The target is a J domain-containing protein from Pteriomorphia, a group of bivalve molluscs. Its site is a largely helical surface, with aromatic and aliphatic side chains bordered by charged ones.

Target sequence: MGDELFEQTIKGDEMVNMDMVWDVVDWFKVAVLRTRERTEMEQEAIAASRLGKIYDKVLKMKDKAKEYVMRSIQLAHSMHPRTFNSEDWFKDASEILKKYQHETQEEDDAEWNKAREEIKKDIKEQLDDLEKADKKGDIGFLDYVYEKFPPKNPLHKELFEVLSKPSDIDYSKTKKLYQKAVVNYHPDRANVEENGVQWKVITEEITKLLNRRYNRMKGL

The starting design is a 90-residue minibinder with two helices: MSEEQREEMERLRRRARFKKGQAAYDFIMGMMEANEEFVEKRRESGEEEPSEELLEEFREARMELEEKLEREFREIKEELAEQLREVAEE

Predicted starting complex, target first:
Amino acid sequence: MGDELFEQTIKGDEMVNMDMVWDVVDWFKVAVLRTRERTEMEQEAIAASRLGKIYDKVLKMKDKAKEYVMRSIQLAHSMHPRTFNSEDWFKDASEILKKYQHETQEEDDAEWNKAREEIKKDIKEQLDDLEKADKKGDIGFLDYVYEKFPPKNPLHKELFEVLSKPSDIDYSKTKKLYQKAVVNYHPDRANVEENGVQWKVITEEITKLLNRRYNRMKGL
Amino acid sequence: MSEEQREEMERLRRRARFKKGQAAYDFIMGMMEANEEFVEKRRESGEEEPSEELLEEFREARMELEEKLEREFREIKEELAEQLREVAEE
């Protein structure tokens, strides 16, 4: 088990086992729901803070991270006059929220939507090619996307090597490959200053198509 | 079995699941720290390929984290089994 992960890390530069990360996310999601059902506010706040930190630090998914850290902090405040300033989970949630509040002040969703549509006009040919490629099978589409739109800040680098051997990929492996790809292309991971605004728009379209296929594989 | 026994067993199971989640969380954070340390030391060396000493150090750090997680899961499972047995005997 450990030797296999080590070998994958060396070959593909993958530094984190994302299958374990998604299992932990599921565990904490269940913990949040169950503690909420039983009105165990401190336990829910802890679980939510830890989910927020995984989304922020490991998965780089800003909207999800913000959702959970806000919930954690709201619960902490609801337990007044108790305070949690010395608790690691409260410090973590507070730091993450403060970071995102600074970033959010620079954005307006309405202005971004208008800019996005203008950008789509500039990259229409690339988007049309992506739409045509969406008619391929699941592995063929993923291979096309990785070849034509290599991720700028990938978390799962070993996927490039795996796709060189498509005949070895069964249904279960295909589902995991899509889960990893959704992370690699997630728009919250796009750095506009380094990668450009066009890349952010491209990742939004790629993620939409990847999520549609991934949801079908999950029976959604 | 009494309703009180059933409720206490459910509480013990919920507590065990939460402990497993905490242990898995600590494992992930520890692995992230080990990976970051490896990348930093590789960068500081200036070499394209990591040294054998660095590779062994990285391997040992990750192995220790995996062994700790397996031990903690085992301990949580054994503790729960004992606690459930004690409740059932009351």
């Amino acid at each position: 088990m450990g030797d296999e992960l080590f070998e994958q890390t060396i070959k593909g530069d993958e530094m984190v086992n994302m299958d374990m990360v998604w299992d932990v996310v599921d565990w904490f999601k269940v913990a949040v729901l169950r503690t909420r059902e039983r009105t165990e506010m401190e336990q829910e706040a802890i679980a939510a803070s830890r989910l927020g930190k995984i989304y922020d630090k490991v998965l780089k998914m800003k909207d999800k991270a913000k959702e959970y850290v806000m919930r954690s902090i709201q619960l902490a405040h609801s337990m007044h006059p108790r305070t949690f300033n010395s608790e690691d989970w409260f410090k973590d949630a507070s730091e993450i929220l403060k970071k995102y509040q600074h970033e959010t002040q620079e954005e307006d969703d309405a202005e971004w939507n208008k800019a996005r549509e203008e950008i789509k006009k500039d990259i229409k040919e690339q988007l049309d090619d992506l739409e045509k490629a969406d008619k391929k099978g699941d592995i063929g589409f993923l291979d096309y996307v990785y070849e034509k739109f290599p991720p700028k800040n990938p978390l799962h680098k070993e996927l490039f090597e795996v796709l060189s051997k498509p005949s070895d990929i069964d249904y279960s492996k295909t589902k995991k490959l899509y889960q990893k790809a959704v992370v690699n292309y997630h728009p919250d991971r796009a750095n506009v200053e380094e990668n450009g605004v066009q890349w952010k728009v491209i990742t939004e379209e790629i993620t939409k198509l990847l999520n549609r296929r991934y949801n079908r594989m999950k029976g959604l | 079995m009494s309703e009180e026994q059933r409720e206490e067993m459910e509480r013990l199971r919920r507590r065990a699941r939460f402990k497993k989640g905490q242990a898995a969380y600590d494992f992930i954070m520890g692995m992230m720290e080990a990976n970051e340390e490896f990348v930093e030391k590789r960068r500081e060396s200036g070499e394209e390929e990591p040294s054998e000493e660095l590779l062994e150090e990285f391997r040992e750090a990750r192995m220790e984290l995996e062994e700790k997680l397996e031990r903690e899961f085992r301990e949580i499972k054994e503790e729960l089994a004992e606690q459930l047995r004690e409740v059932a005997e009351e």

Because the structures and binding effects here are model predictions, experiments might tell a different story. Each step makes one or more mutations in the running best binder and is judged against it.

What does R17->L/M32->L do, when binder R17 lies near the like-charged target R34 and binder M32 rests on target V16 and V58? The calculation favors the pair, which becomes the running best. L17 lies against target W27 and V30, while L32 only grazes its neighbors. Trading charge repulsion for nonpolar contact is a plausible reason, though neither mutation is tested alone.

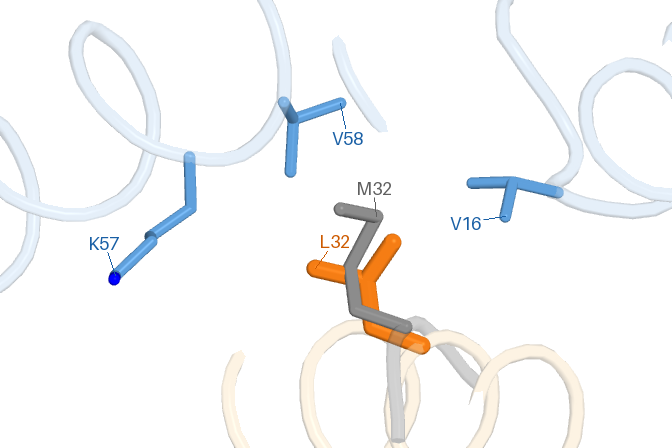
M32->L beside target V16, K57 and V58, with the old side chain gray, the new one orange and target residues blue. Here and below, any dashes link polar atoms that lie close in one sampled model; a bond that most other predictions lack is treated as absent in the text.

How does A24->F/E48->N fare? Binder A24 touches target W27, while E48, in the binder's loop, has no lasting contact. The pair is strongly disfavored and is dropped. No reliable bound arrangement emerges. A phenyl ring may be too large for the alanine's space, but the loop mutation could contribute.

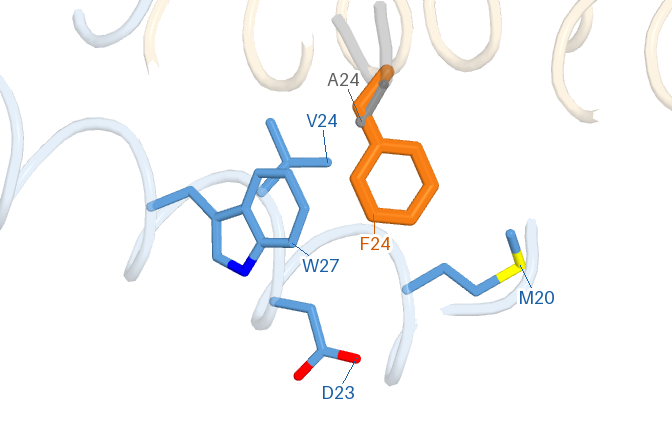
A24->F among target M20, D23, V24 and W27.

Binder K20 now leans on target W27, so what comes of K20->I? It is expected to hurt, and lysine stays. Isoleucine touches the same tryptophan, so the contacts do not explain the result. Perhaps a flexible chain with a charged tip suits this position better than a branched, wholly nonpolar one.

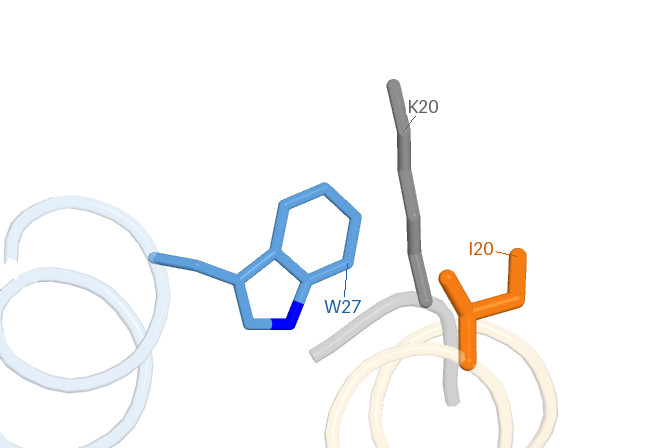
K20->I next to target W27.

What about G21->A, where the binder's glycine only brushes target V24, W27 and F28? This mutation is expected to help and joins the running best. The new methyl group meets target F28, and binder R42 gains a hydrogen bond to the backbone of target I10. Alanine probably fills a small gap while also steadying the helix.

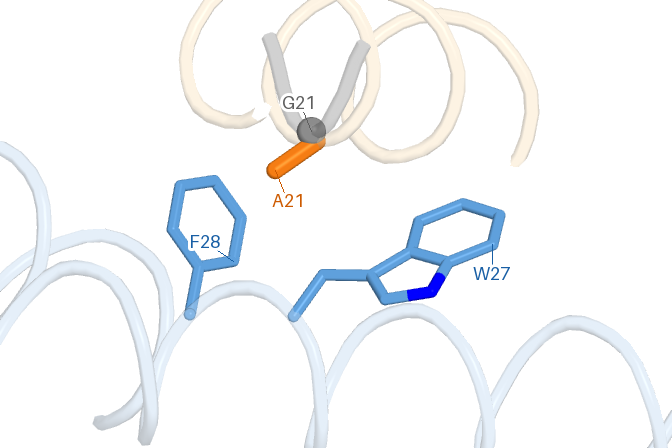
G21->A beside target W27 and F28.

Does V39->R matter, given that binder V39 has no regular partner on the target? The calculation sees little difference, so the running best keeps valine. The arginine only skims target M15, apparently too lightly to count.

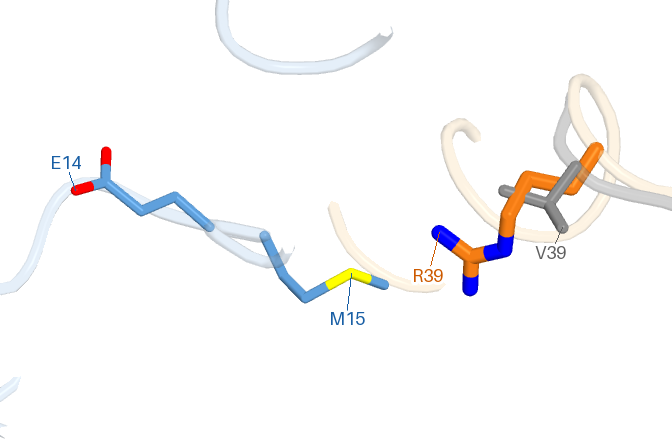
V39->R near target E14 and M15.

What follows from Q83->E, at a position in the binder's second helix that makes no stable target contact? Predicted binding is about the same, and the mutation is left behind. Glutamate also stays clear of the target, which may be why, although binder N35 loses its hydrogen bond to the backbone of target M15.

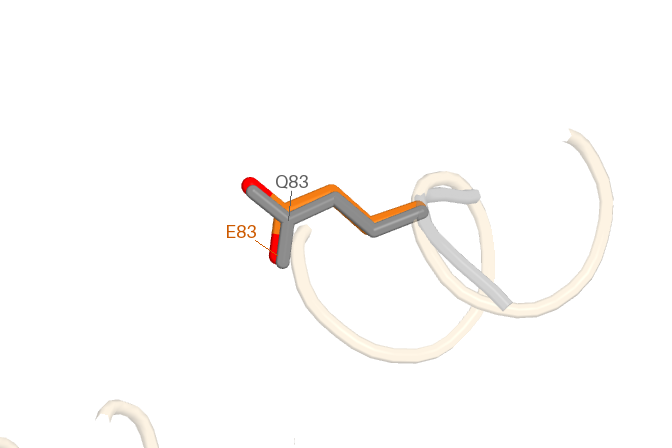
Q83->E, with no target residue near enough to draw.

Binder Y25 lies across target F28, R50 and I54, so how is Y25->L received? It is neither favored nor disfavored, and tyrosine remains. Leucine reaches the same residues, suggesting that nonpolar coverage matters more here than the ring or its hydroxyl.

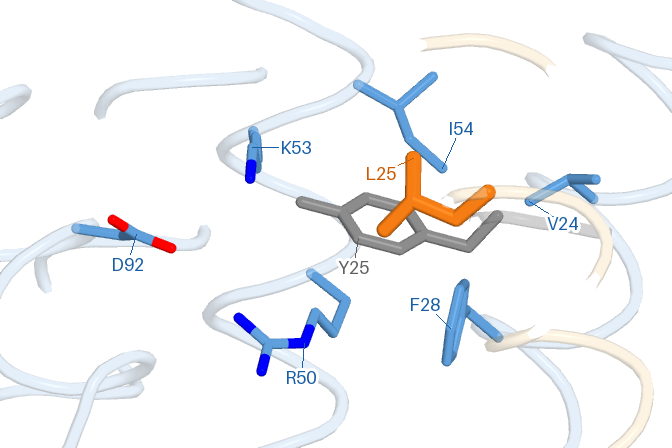
Y25->L among target V24, F28, R50, K53, I54 and D92.

What happens with A21->W/M29->Q, where binder A21 meets target F28 and binder M29 meets target K53 and I54? The pair is expected to hurt badly and is discarded. The binder can no longer be placed with confidence. Tryptophan may overfill the gap that alanine fits, glutamine may be too polar to replace methionine, or both.

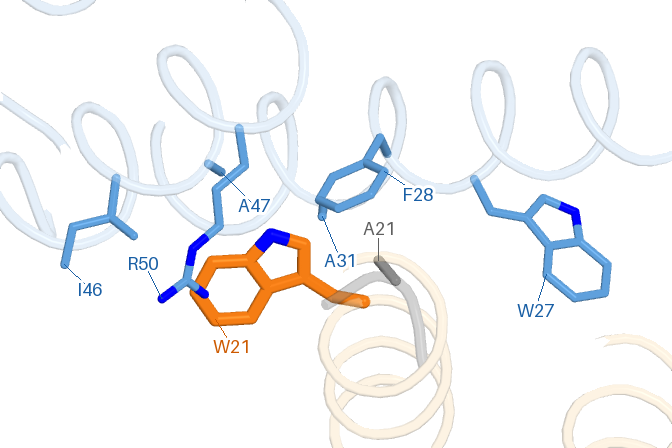
A21->W among target W27, F28, A31, I46, A47 and R50.

How does L32->H affect a binder position that now sits against target V16? The calculation disfavors it, so leucine is retained. Histidine touches target V58 instead, and the binder's second helix loses contacts with target F6 and I10. A polar ring probably suits these valines less well than an aliphatic chain does.

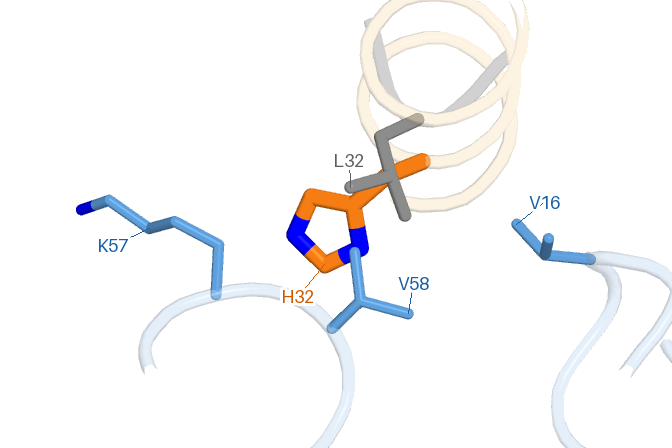
L32->H beside target V16, K57 and V58.

What if A24->K replaces the binder alanine next to target W27? This is expected to hurt, and alanine stays. Lysine lies along target M20 and V24, while binder L32 loses target V16 and binder N35 loses target T9 and M15. Together with the phenylalanine variant, this suggests that there is little room for a large side chain here.

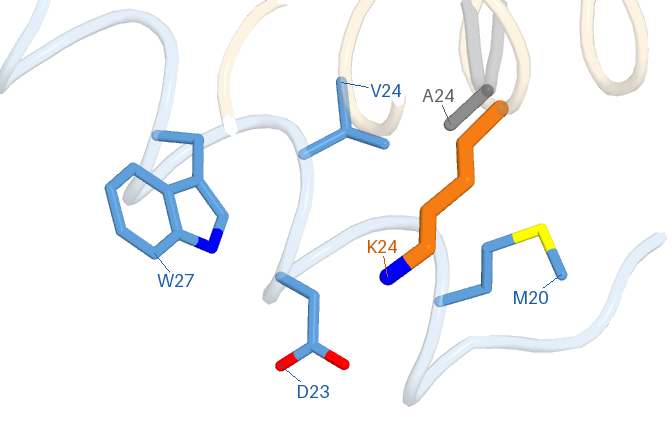
A24->K among target M20, D23, V24 and W27.

Binder F38 contacts target I10, so what is the effect of F38->P? The calculation disfavors it heavily, and the running best stands. No dependable binding geometry is found. Proline both removes the ring and lacks the backbone hydrogen bond donor a helix uses, so the cause could be lost contact or a distorted first helix.

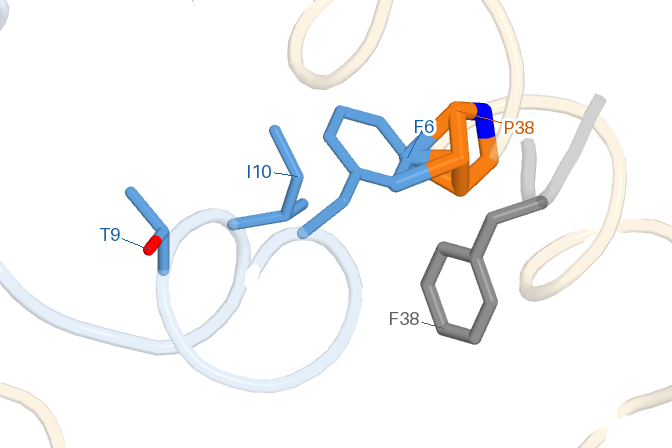
F38->P near target F6, T9 and I10.

Where does I28->M/R62->K lead? Binder I28 nestles among target M20, V21 and V24, and binder R62 rests on target F6. The pair is disfavored and set aside. The binder shifts, with M28 touching target V21, V24 and I54 and K62 finding no consistent partner. Either isoleucine's branched shape or arginine's reach may have helped hold the earlier placement.

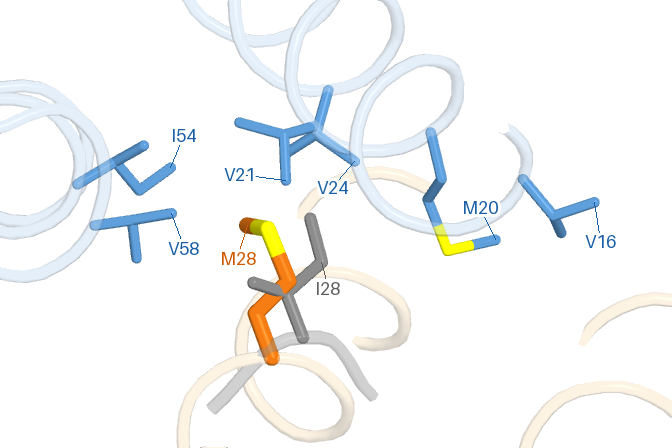
I28->M among target V16, M20, V21, V24, I54 and V58.

How does the design respond to F38->S/F58->L, when binder F38 covers target I10 and binder F58 covers target F6 and T9? These mutations are expected to hurt greatly, and neither is kept. The binder's position becomes uncertain. The rings probably anchor both helices on this nonpolar patch, though their separate roles cannot be told apart.

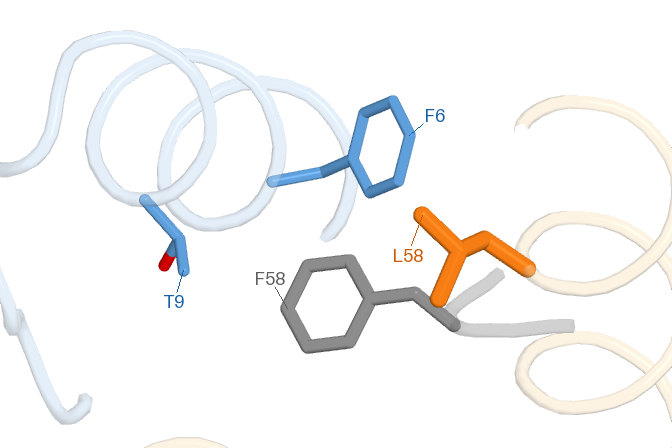
F58->L beside target F6 and T9, with the variant laid onto the earlier design's pose.

What does V39->R/E47->G bring, when neither binder V39 nor the binder's loop residue E47 stays in touch with the target? The combination is favored by the calculation and becomes the running best. R39 forms a salt bridge with target E14, and binder F27 and L69 gain contact with target M20, while G47 has no partner. Since V39->R alone changes little, glycine may let the loop adjust so that the charges meet, or it may help independently.

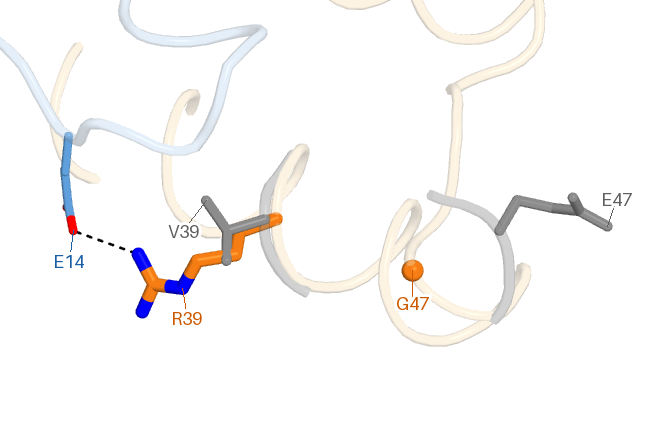
V39->R/E47->G shown with target E14.

What about Q22->M/F58->Y, with binder Q22 on target F28 and binder F58 on target F6 and T9? The calculation strongly disfavors the pair, so it is dropped. M22 reaches target F28, I46 and R50, and Y58 keeps the old partners, but binder F18, A21 and A24 lose target F28, W27 and M20, respectively. The new side chains may disturb neighboring packing, though the contacts hardly account for so large an effect.

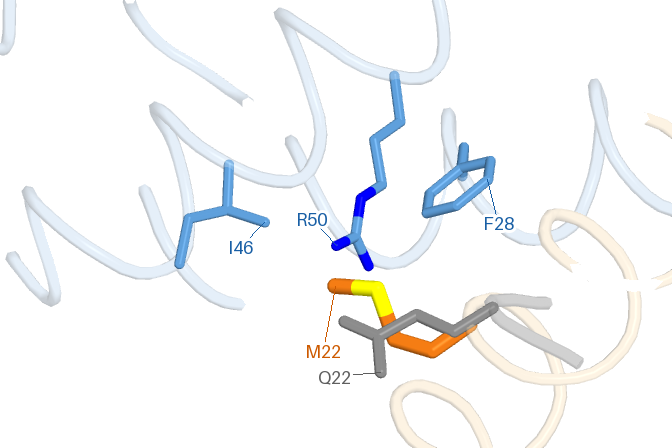
Q22->M beside target F28, I46 and R50.

Does E44->A/Q83->E make a difference, given that neither binder residue has a persistent target contact? It is expected to hurt and is not adopted. The contacts are unchanged and offer no explanation. Q83->E was neutral in an earlier design, which hints at E44->A or the combination, perhaps acting through charge interactions within the binder.

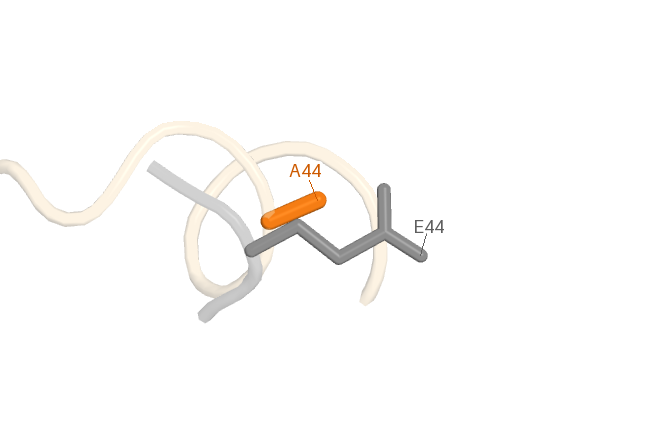
E44->A, with no target residue near enough to draw.

What results from A21->L/I28->L? Binder A21 now touches target W27 and F28, and binder I28 touches target M20, V21 and V24. The pair is disfavored, leaving the running best intact. L21 keeps both aromatic partners and L28 meets target V16, V24 and I54, but the binder moves and its L17 loses target W27 and V30. Extra bulk at 21 or altered branching at 28 may unseat the helix.

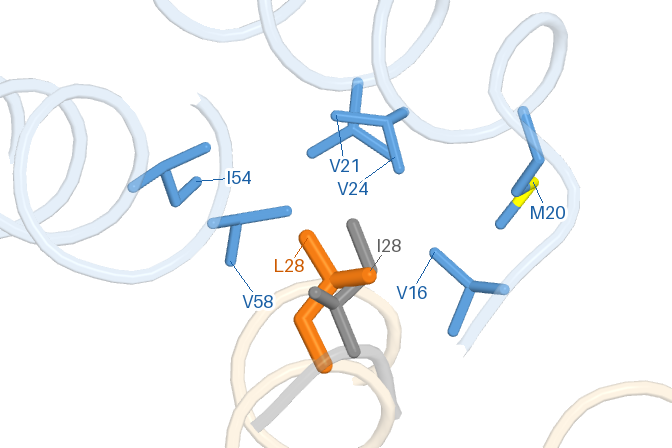
I28->L among target V16, M20, V21, V24, I54 and V58.

The best design overall carries R17->L/G21->A/M32->L/V39->R/E47->G, and the calculation strongly favors it over the start.

Its sequence: MSEEQREEMERLRRRALFKKAQAAYDFIMGMLEANEEFREKRRESGGEEPSEELLEEFREARMELEEKLEREFREIKEELAEQLREVAEE

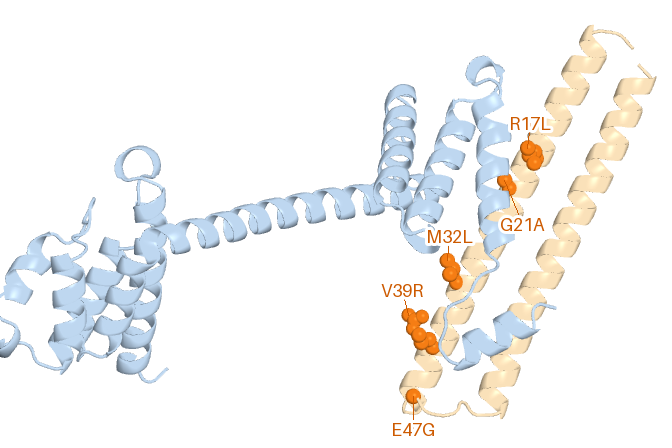
The whole final complex, with the target pale blue, the binder pale orange and side chains that differ from the start as orange spheres.

Against this target, the predictions favor a closely fitted, mostly nonpolar face on the binder's first helix. Binder L17 and F18 cover the region around target W27, F28 and A31, with lysine preferred to isoleucine at binder position 20. Small alanines suit binder positions 21 and 24, and either tyrosine or leucine serves at 25. Binder I28 sits on target M20, V21 and V24, and binder L32 on target V16. Further along, binder F38 and F58 cover target F6, T9 and I10, and binder R39, in the company of G47, pairs with target E14.

On the binder, the predictions argue against lysine at 24, histidine at 32 and proline at 38. Less certainly, since those mutations come in pairs, they also discourage bulk at 21 or 24, replacing I28 or F58, and shrinking F38. New contacts alone are a poor guide, as several disfavored designs gain some while losing others along the interface.